Interviewer: The target is an endonuclease domain-containing protein from Microbacteriaceae, possibly just one domain of it: MVRFRLRRLGIGVRCQVTIGGVGRVDFVIGDCLILEADGGTHDGDGRHRDRVRDATAMALGFVTLRFDTAQILHDWPLVEAAVLAALDRGLHLSV

The starting binder is a nanobody, numbered sequentially rather than by an antibody scheme: EVQLVESGGGLVQAGGFLRLSCELRGSTSDAYLTAWFRQAPGKEREFVAGMFSSGRSTEFVKGRFTISRDNAKSTVYLQMSSLKPEDTAIYFCARLDLDLVGGIVGVSVYWGRGTQVTVSS

Predicted structure:
């Protein structure tokens, strides 16, 4: 669904992308915009891994946009609007 | 805090015209989208149109709805033309502010109360 809708904008979307040092991310939009669905598991080791992962991704030039899974399933128009705003700002483009 | 004040809804005959207004009150980000959504009874909320901080716009009701803004009044307008009964819905103004901090895009979402648009045949 995400891939199909973003394709209408003429912007590349890759799914289930493995990024060295970061791991697997749900989507990469354009050059460097990561889109993640977050299932709400943030306690203990999850929070530590998220911080390390985000720092590594930032060091590699990525920008991360996160939504919880309920937003993706039940409020997709809002998620799409936020992605469109990020694209308008150019957050998916490398230097 | 950020507040959105909607106006311009009402009852109109099919083929008619309405202009919805969304006034933004409060501070804002430099990267944002001010958008109109609508929700008809028994249906999911859908995106109607948006005005980006860049001045670009996008509309999903092709050829009938036009979004515009007046920055001096901090107001975004939805001009609706050739209205049809299926356009009947509650129309919501929303503001999405983006903040980039440490490689993470934070999204703050603000909603108006909504304004009813009813199109009679």
């Amino acid at each position: 669904m995400v891939r199909f809708r973003l394709r209408r904008l003429g912007i590349g979307v890759r799914c289930q992308v493995t990024i060295g040092g970061v791991g697997r991310v749900d989507f990469v939009i354009g050059d460097c915009l990561i889109l993640e669905a977050d299932g709400g598991t943030h306690d203990g080791d999850g929070r530590h891994r998220d911080r390390v992962r985000d720092a590594t991704a930032m060091a590699l030039g990525f920008v991360t946009l996160r939504f919880d899974t309920a937003q993706i399933l039940h409020d997709w128009p809002l998620v799409e609007a936020a992605v469109l705003a990020a694209l308008d700002r150019g957050l998916h483009l490398s230097v | 805090e950020v507040q959105l004040v909607e106006s311009g809804g009402g009852l109109v005959q099919a083929g008619g015209f309405l202009r919805l207004s969304c006034e933004l009150r409060g501070s804002t980000s430099d990267a944002y989208l001010t958008a109109w959504f609508r929700q008809a009874p028994g249906k999911e909320r859908e995106f109607v149109a948006g005005m980006f901080s860049s001045g670009r716009s996008t509309e999903f009701v092709k050829g009938r709805f036009t979004i515009s803004r007046d920055n001096a009044k901090s107001t975004v307008y939805l001009q609706m033309s050739s209205l049809k009964p299926e356009d009947t819905a509650i129309y919501f103004c929303a503001r999405l502010d983006l903040d980039l901090v440490g490689g993470i895009v934070g999204v703050s979402v603000y909603w108006g109360r909504g304004t009813q648009v009813t199109v009679s045949s």

Where is the site?

Designer: It spans a largely hydrophobic helical surface, with charged residues alongside, and a neighbouring strand. All structures and binding effects here are computed predictions, not experimental measurements. Each candidate modifies the parent, the best design so far, and its replacements carry forward only if it ranks higher.

Interviewer: What happens with glycine 102 to threonine plus isoleucine 104 to valine, in CDR3?

Designer: Predicted binding is weaker. Position 102 grazes target Met58 either way. The shorter Val104 keeps target Asp54 but loses Thr64, and nearby packing on target Val63 and Leu91 disappears. The loop seems less snug, though neither replacement is isolated.

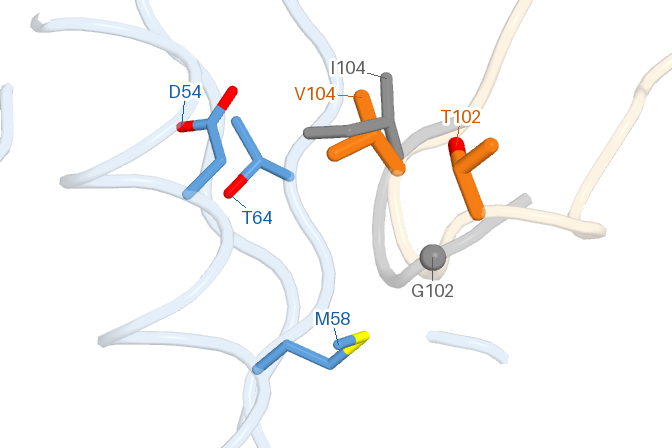
Glycine 102 to threonine and isoleucine 104 to valine, with old side chains gray, new ones orange, and target Asp54, Met58 and Thr64 blue. In every panel, a dashed line is a polar contact in that particular model; the text goes by what most predictions agree on, which may be fewer bonds.

Interviewer: And arginine 56 to leucine, in CDR2?

Designer: It ranks lower. Arg56 forms a salt bridge with target Asp88, which leucine cannot do. That may explain it, but the leucine's placement is uncertain.

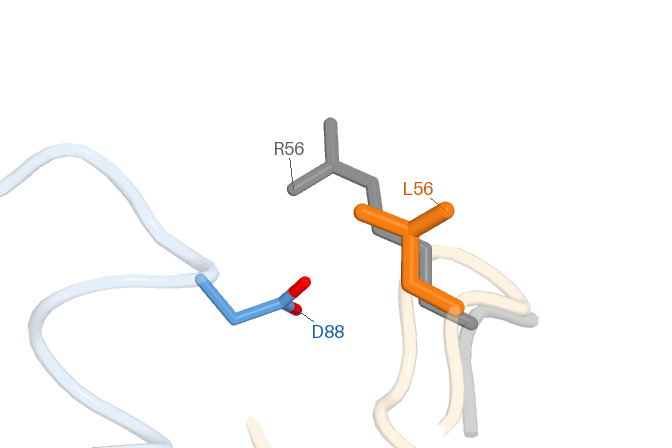
Arginine 56 to leucine, with target Asp88.

Interviewer: What about the binder's leucine 33 to phenylalanine, in CDR1?

Designer: Predicted affinity decreases. Both side chains rest against target Ala81, so the contacts leave this unexplained.

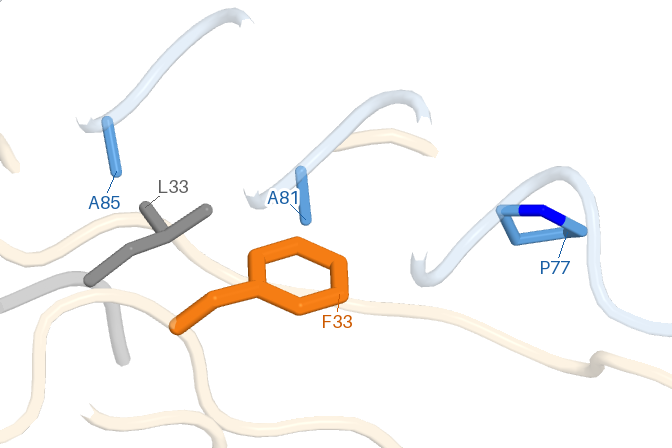
Leucine 33 to phenylalanine, with target Pro77, Ala81 and Ala85.

Interviewer: Valine 105 to isoleucine, in CDR3?

Designer: This candidate ranks higher and becomes the parent. Ile105 keeps the backbone hydrogen bond to target Thr64 and the packing on Thr64, Leu65 and Leu91, while also reaching Val63. Its extra carbon probably fills this hydrophobic patch better, although binder Leu96 loses contact with target Leu78.

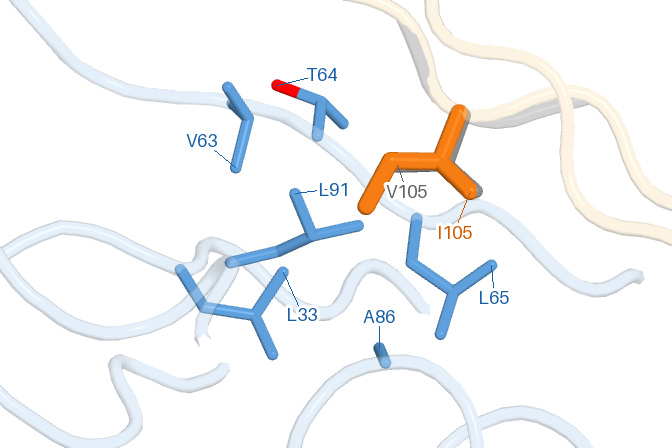
Valine 105 to isoleucine, with target Val63, Thr64, Leu65 and Leu91.

Interviewer: How about threonine 58 to isoleucine in CDR2, with leucine 100 to valine in CDR3?

Designer: Predicted affinity increases, and both carry forward. Thr58 has no stable partner, whereas Ile58 meets target Leu84. Position 100 switches from target Val63 to Leu91, and framework Phe47 gains packing on target Glu80, Ala81 and Leu84. Better coverage of the helix may help, but the credit belongs to the pair.

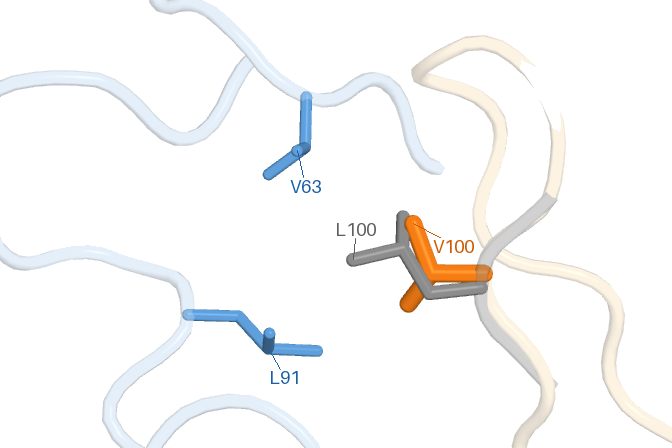
Leucine 100 to valine, with target Val63 and Leu91.

Interviewer: Glycine 103 to alanine, in CDR3?

Designer: By the model, it is less likely to bind. The backbone hydrogen bond to target Thr64 survives, Ala103 adds contact with target Met58, and binder Phe60 reaches target Arg5. Those gains don't explain the decline; perhaps the backbone needs glycine's freedom.

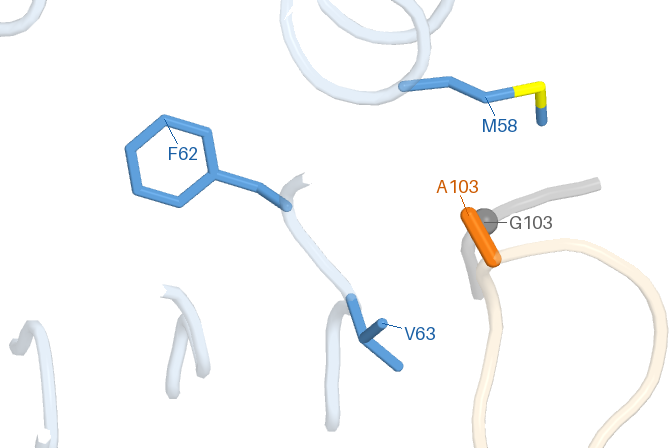
Glycine 103 to alanine, with target Met58, Phe62 and Val63.

Interviewer: What do phenylalanine 52 to glutamine and serine 53 to leucine do in CDR2?

Designer: Predicted binding is far weaker. In the parent, Phe52 covers target Leu84, Ala85 and Asp88, while Ser53 only brushes that aspartate. Neither new residue is placed reliably. Losing the aromatic ring is a plausible cause, but Leu53 may contribute.

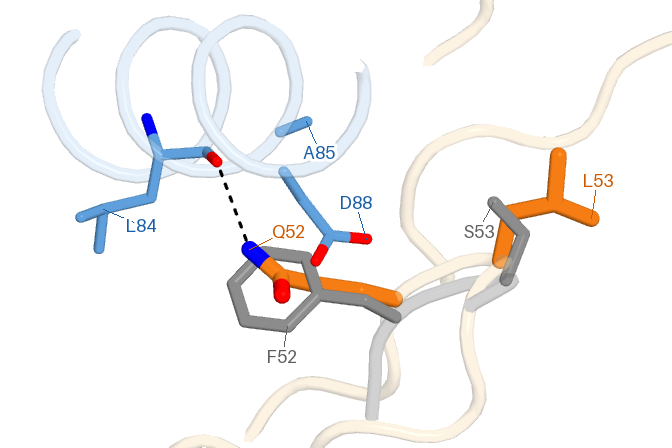
Phenylalanine 52 to glutamine and serine 53 to leucine, with target Leu84, Ala85 and Asp88.

Interviewer: Glycine 102 to leucine?

Designer: The ranking is about level, so the parent stays. Like glycine, leucine only skims target Met58, apparently burying little of its added bulk.

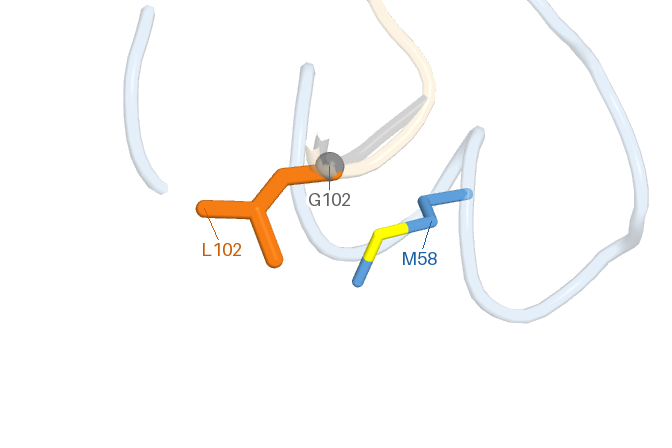
Glycine 102 to leucine, with target Met58.

Interviewer: And leucine 96 to proline with leucine 98 to valine, in CDR3?

Designer: Together they are predicted to diminish binding. Leu96 spans target Leu78, Ala81 and Ala82; proline retains only Ala81. Val98 keeps target Ala85 and trades Ala86 for packing and a backbone hydrogen bond with Arg89. Binder Leu33 and Phe47 shift from target Ala81 to other partners, and binder Ala31 loses target Arg89. This suggests a poorer fit along the helix.

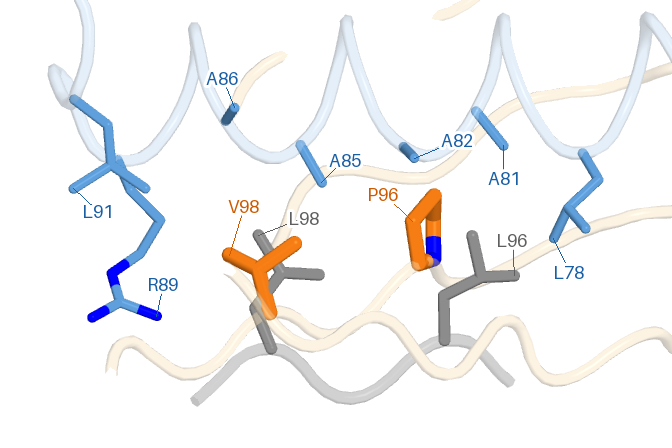
Leucine 96 to proline and leucine 98 to valine, with target Leu78, Ala81, Ala82, Ala85, Ala86 and Arg89.

Interviewer: Leucine 96 to phenylalanine, together with glycine 103 to methionine?

Designer: That candidate ranks far lower. The parent's Leu96 lies against the helix and its Gly103 bonds to target Thr64, but neither replacement has a dependable modelled position. Extra bulk could disrupt either spot.

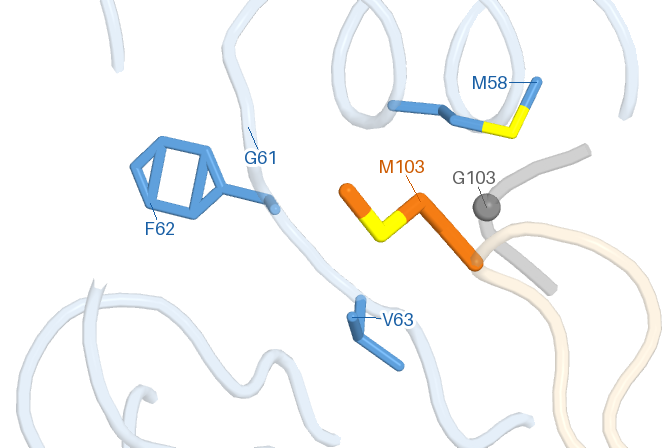
Glycine 103 to methionine, with target Met58, Gly61, Phe62 and Val63.

Interviewer: Alanine 31 to leucine, in CDR1?

Designer: Predicted affinity is essentially unchanged. Either residue leans on target Arg89, and the larger one finds no additional partner.

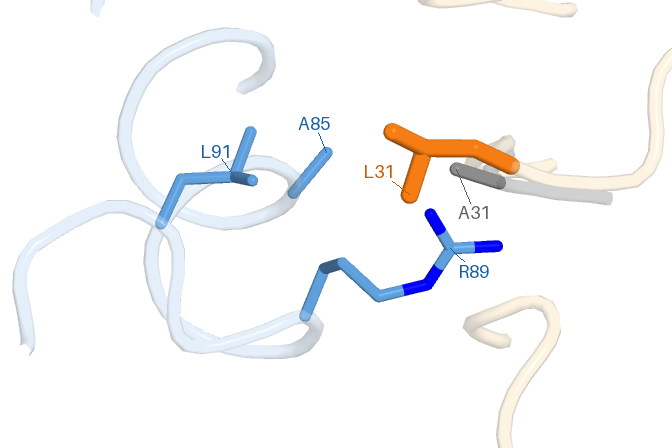
Alanine 31 to leucine, with target Ala85, Arg89 and Leu91.

Interviewer: What about its neighbour, tyrosine 32 to aspartate?

Designer: It is predicted to boost binding and joins the parent. Tyr32 makes no consistent contact, while Asp32 lies against target Arg89 and forms a salt bridge. That arginine also gains a hydrogen bond to binder Leu98's backbone, while leaving binder Ala31. Complementary charge is the likely benefit.

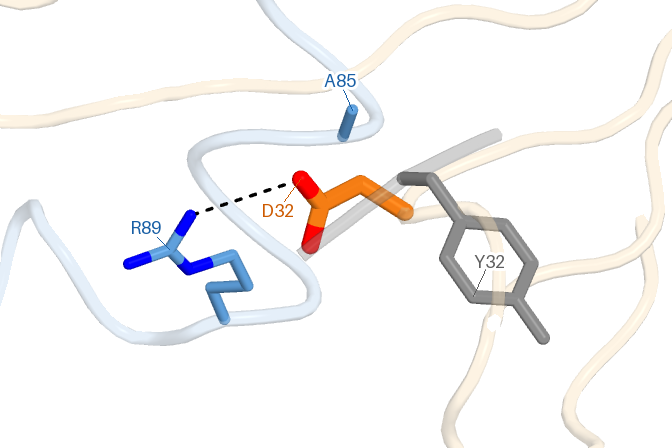
Tyrosine 32 to aspartate, with target Ala85 and Arg89.

Interviewer: Arginine 56 to asparagine?

Designer: It ranks about the same, so Arg56 stays. A hydrogen bond to target Asp88 replaces the salt bridge. Given leucine's result, a polar partner seems to matter more here than a positive charge.

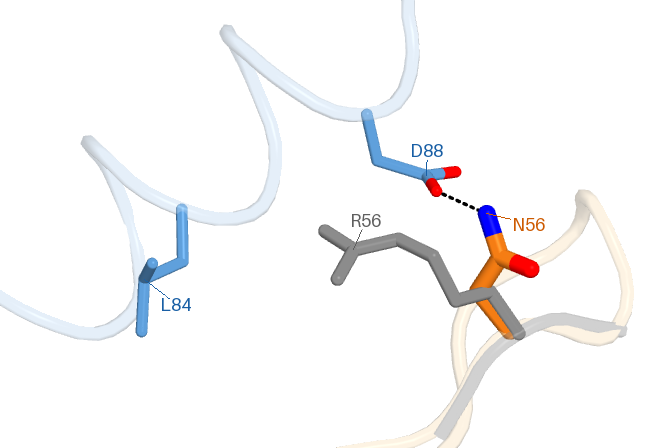
Arginine 56 to asparagine, with target Leu84 and Asp88.

Interviewer: Glycine 102 to serine?

Designer: Predicted binding holds steady. Contact with target Met58 remains marginal. With leucine also tolerated here, Val104 looks the likelier problem in the first candidate, though that remains an inference.

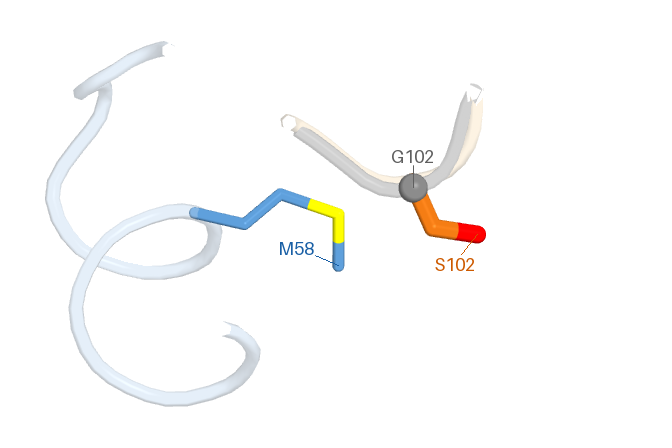
Glycine 102 to serine, with target Met58.

Interviewer: And serine 54 to leucine, in CDR2?

Designer: There is little change in predicted affinity. Serine's hydrogen bond to target Asp88 goes, and leucine finds no lasting contact. That bond appears dispensable, perhaps because binder Arg56 also engages the aspartate.

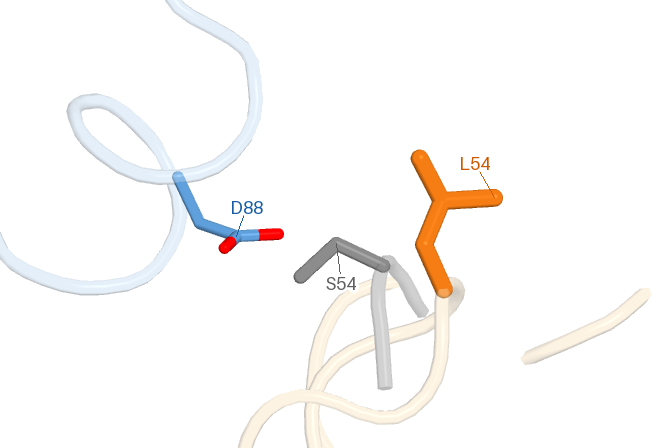
Serine 54 to leucine, with target Asp88.

Interviewer: How does aspartate 32 to leucine fare with serine 54 to threonine?

Designer: Predicted affinity decreases sharply. Leu32 touches target Ala85 and Arg89 but cannot form the salt bridge. Thr54 keeps the hydrogen bond to target Asp88 and adds packing there. Binder Phe47 and Val107 lose target Leu84 and Ala82, respectively. The missing charge is a reasonable suspect, although threonine's effect isn't separated.

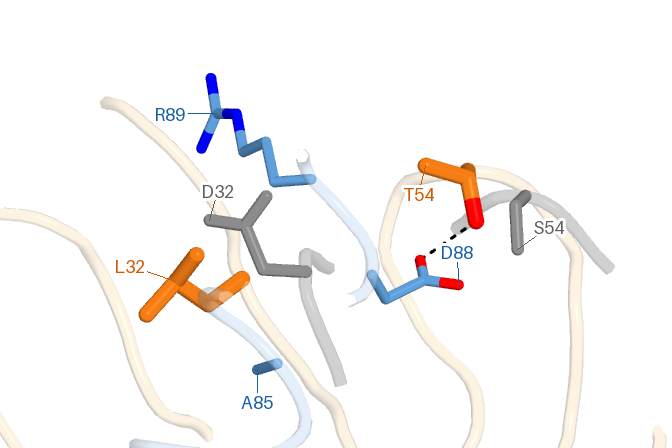
Aspartate 32 to leucine and serine 54 to threonine, with target Ala85, Asp88 and Arg89.

Interviewer: Isoleucine 105 to tyrosine?

Designer: It ranks lower. Tyrosine retains most of isoleucine's contacts and adds a backbone hydrogen bond to target Arg66, but stops packing against Thr64. Framework contacts shift, and target Arg89 loses its packing with binder Asp32 and its bond to binder Leu98. The ring may be too large to fit without disturbing its surroundings.

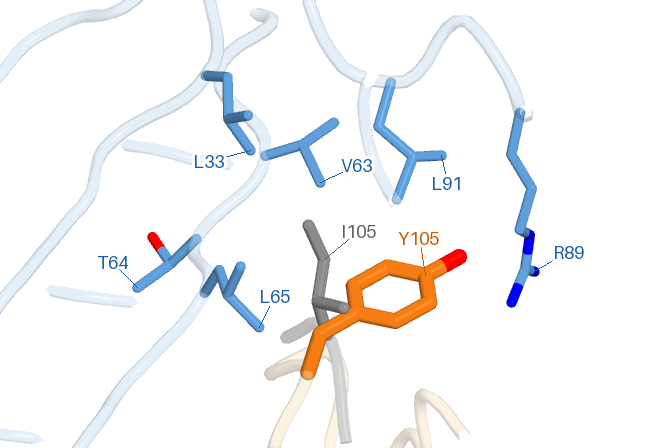
Isoleucine 105 to tyrosine, with target Val63, Thr64, Leu65, Arg89 and Leu91.

Interviewer: Glycine 103 to isoleucine?

Designer: Predicted binding is weaker. Ile103 keeps the backbone bond and reaches target Asp54, Met58 and Phe62, but binder Ile104 loses target Asp54. Packing on target Arg89 passes from binder Asp32 to Leu98. As with alanine, a side chain here seems to cost more than its contacts return.

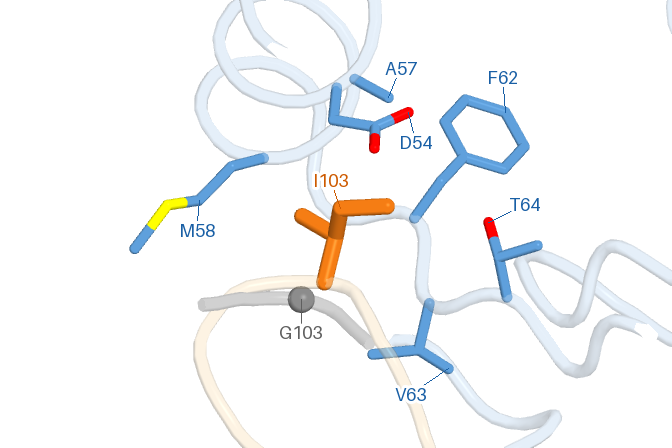
Glycine 103 to isoleucine, with target Asp54, Met58, Phe62 and Thr64.

Interviewer: Which design is best overall?

Designer: The one combining tyrosine 32 to aspartate, threonine 58 to isoleucine, leucine 100 to valine and valine 105 to isoleucine. It ranks far higher than the start, with a confidently predicted interface. Its sequence is: EVQLVESGGGLVQAGGFLRLSCELRGSTSDADLTAWFRQAPGKEREFVAGMFSSGRSIEFVKGRFTISRDNAKSTVYLQMSSLKPEDTAIYFCARLDLDVVGGIIGVSVYWGRGTQVTVSS

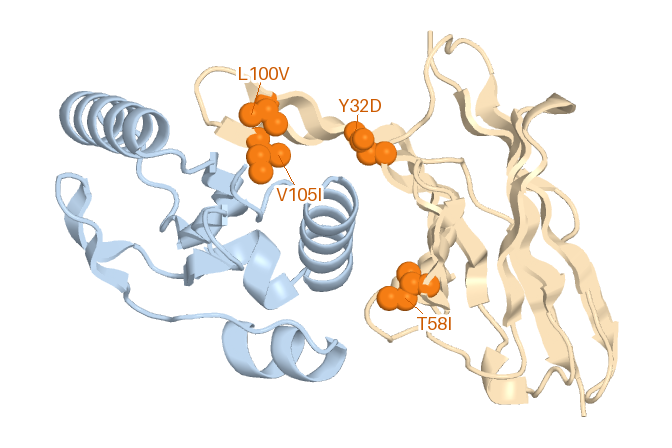
The final complex, with the target pale blue, the binder pale orange and side chains differing from the start as orange spheres.

Interviewer: So what does this target want from a binder?

Designer: The predictions favor hydrophobic coverage of the target helix from Pro77 to Ala86. The binder supplies it through aromatic Phe37, Phe47, Phe52 and Phe60, and aliphatic Leu33, Ile58, Leu96, Leu98, Val107 and Val109. Along the strand, they favor backbone pairing with target Thr64, using glycine at binder position 103 and isoleucine at 105, with Val100 and Ile104 packing nearby.

Around that core, they favor an acidic residue at binder position 32 for target Arg89, and a hydrogen bond donor at binder position 56 for target Asp88. Framework Arg45 also pairs with target Asp75, though no candidate tests it.

Binder positions 31, 54 and 102 tolerate the single replacements tried, without gain. The predictions argue against a side chain at 103, aromatic bulk at 33 or 105, and combinations that remove Asp32, Phe52 or Leu96. Added contacts alone are a poor guide, because a replacement must also preserve the fit of its neighbours.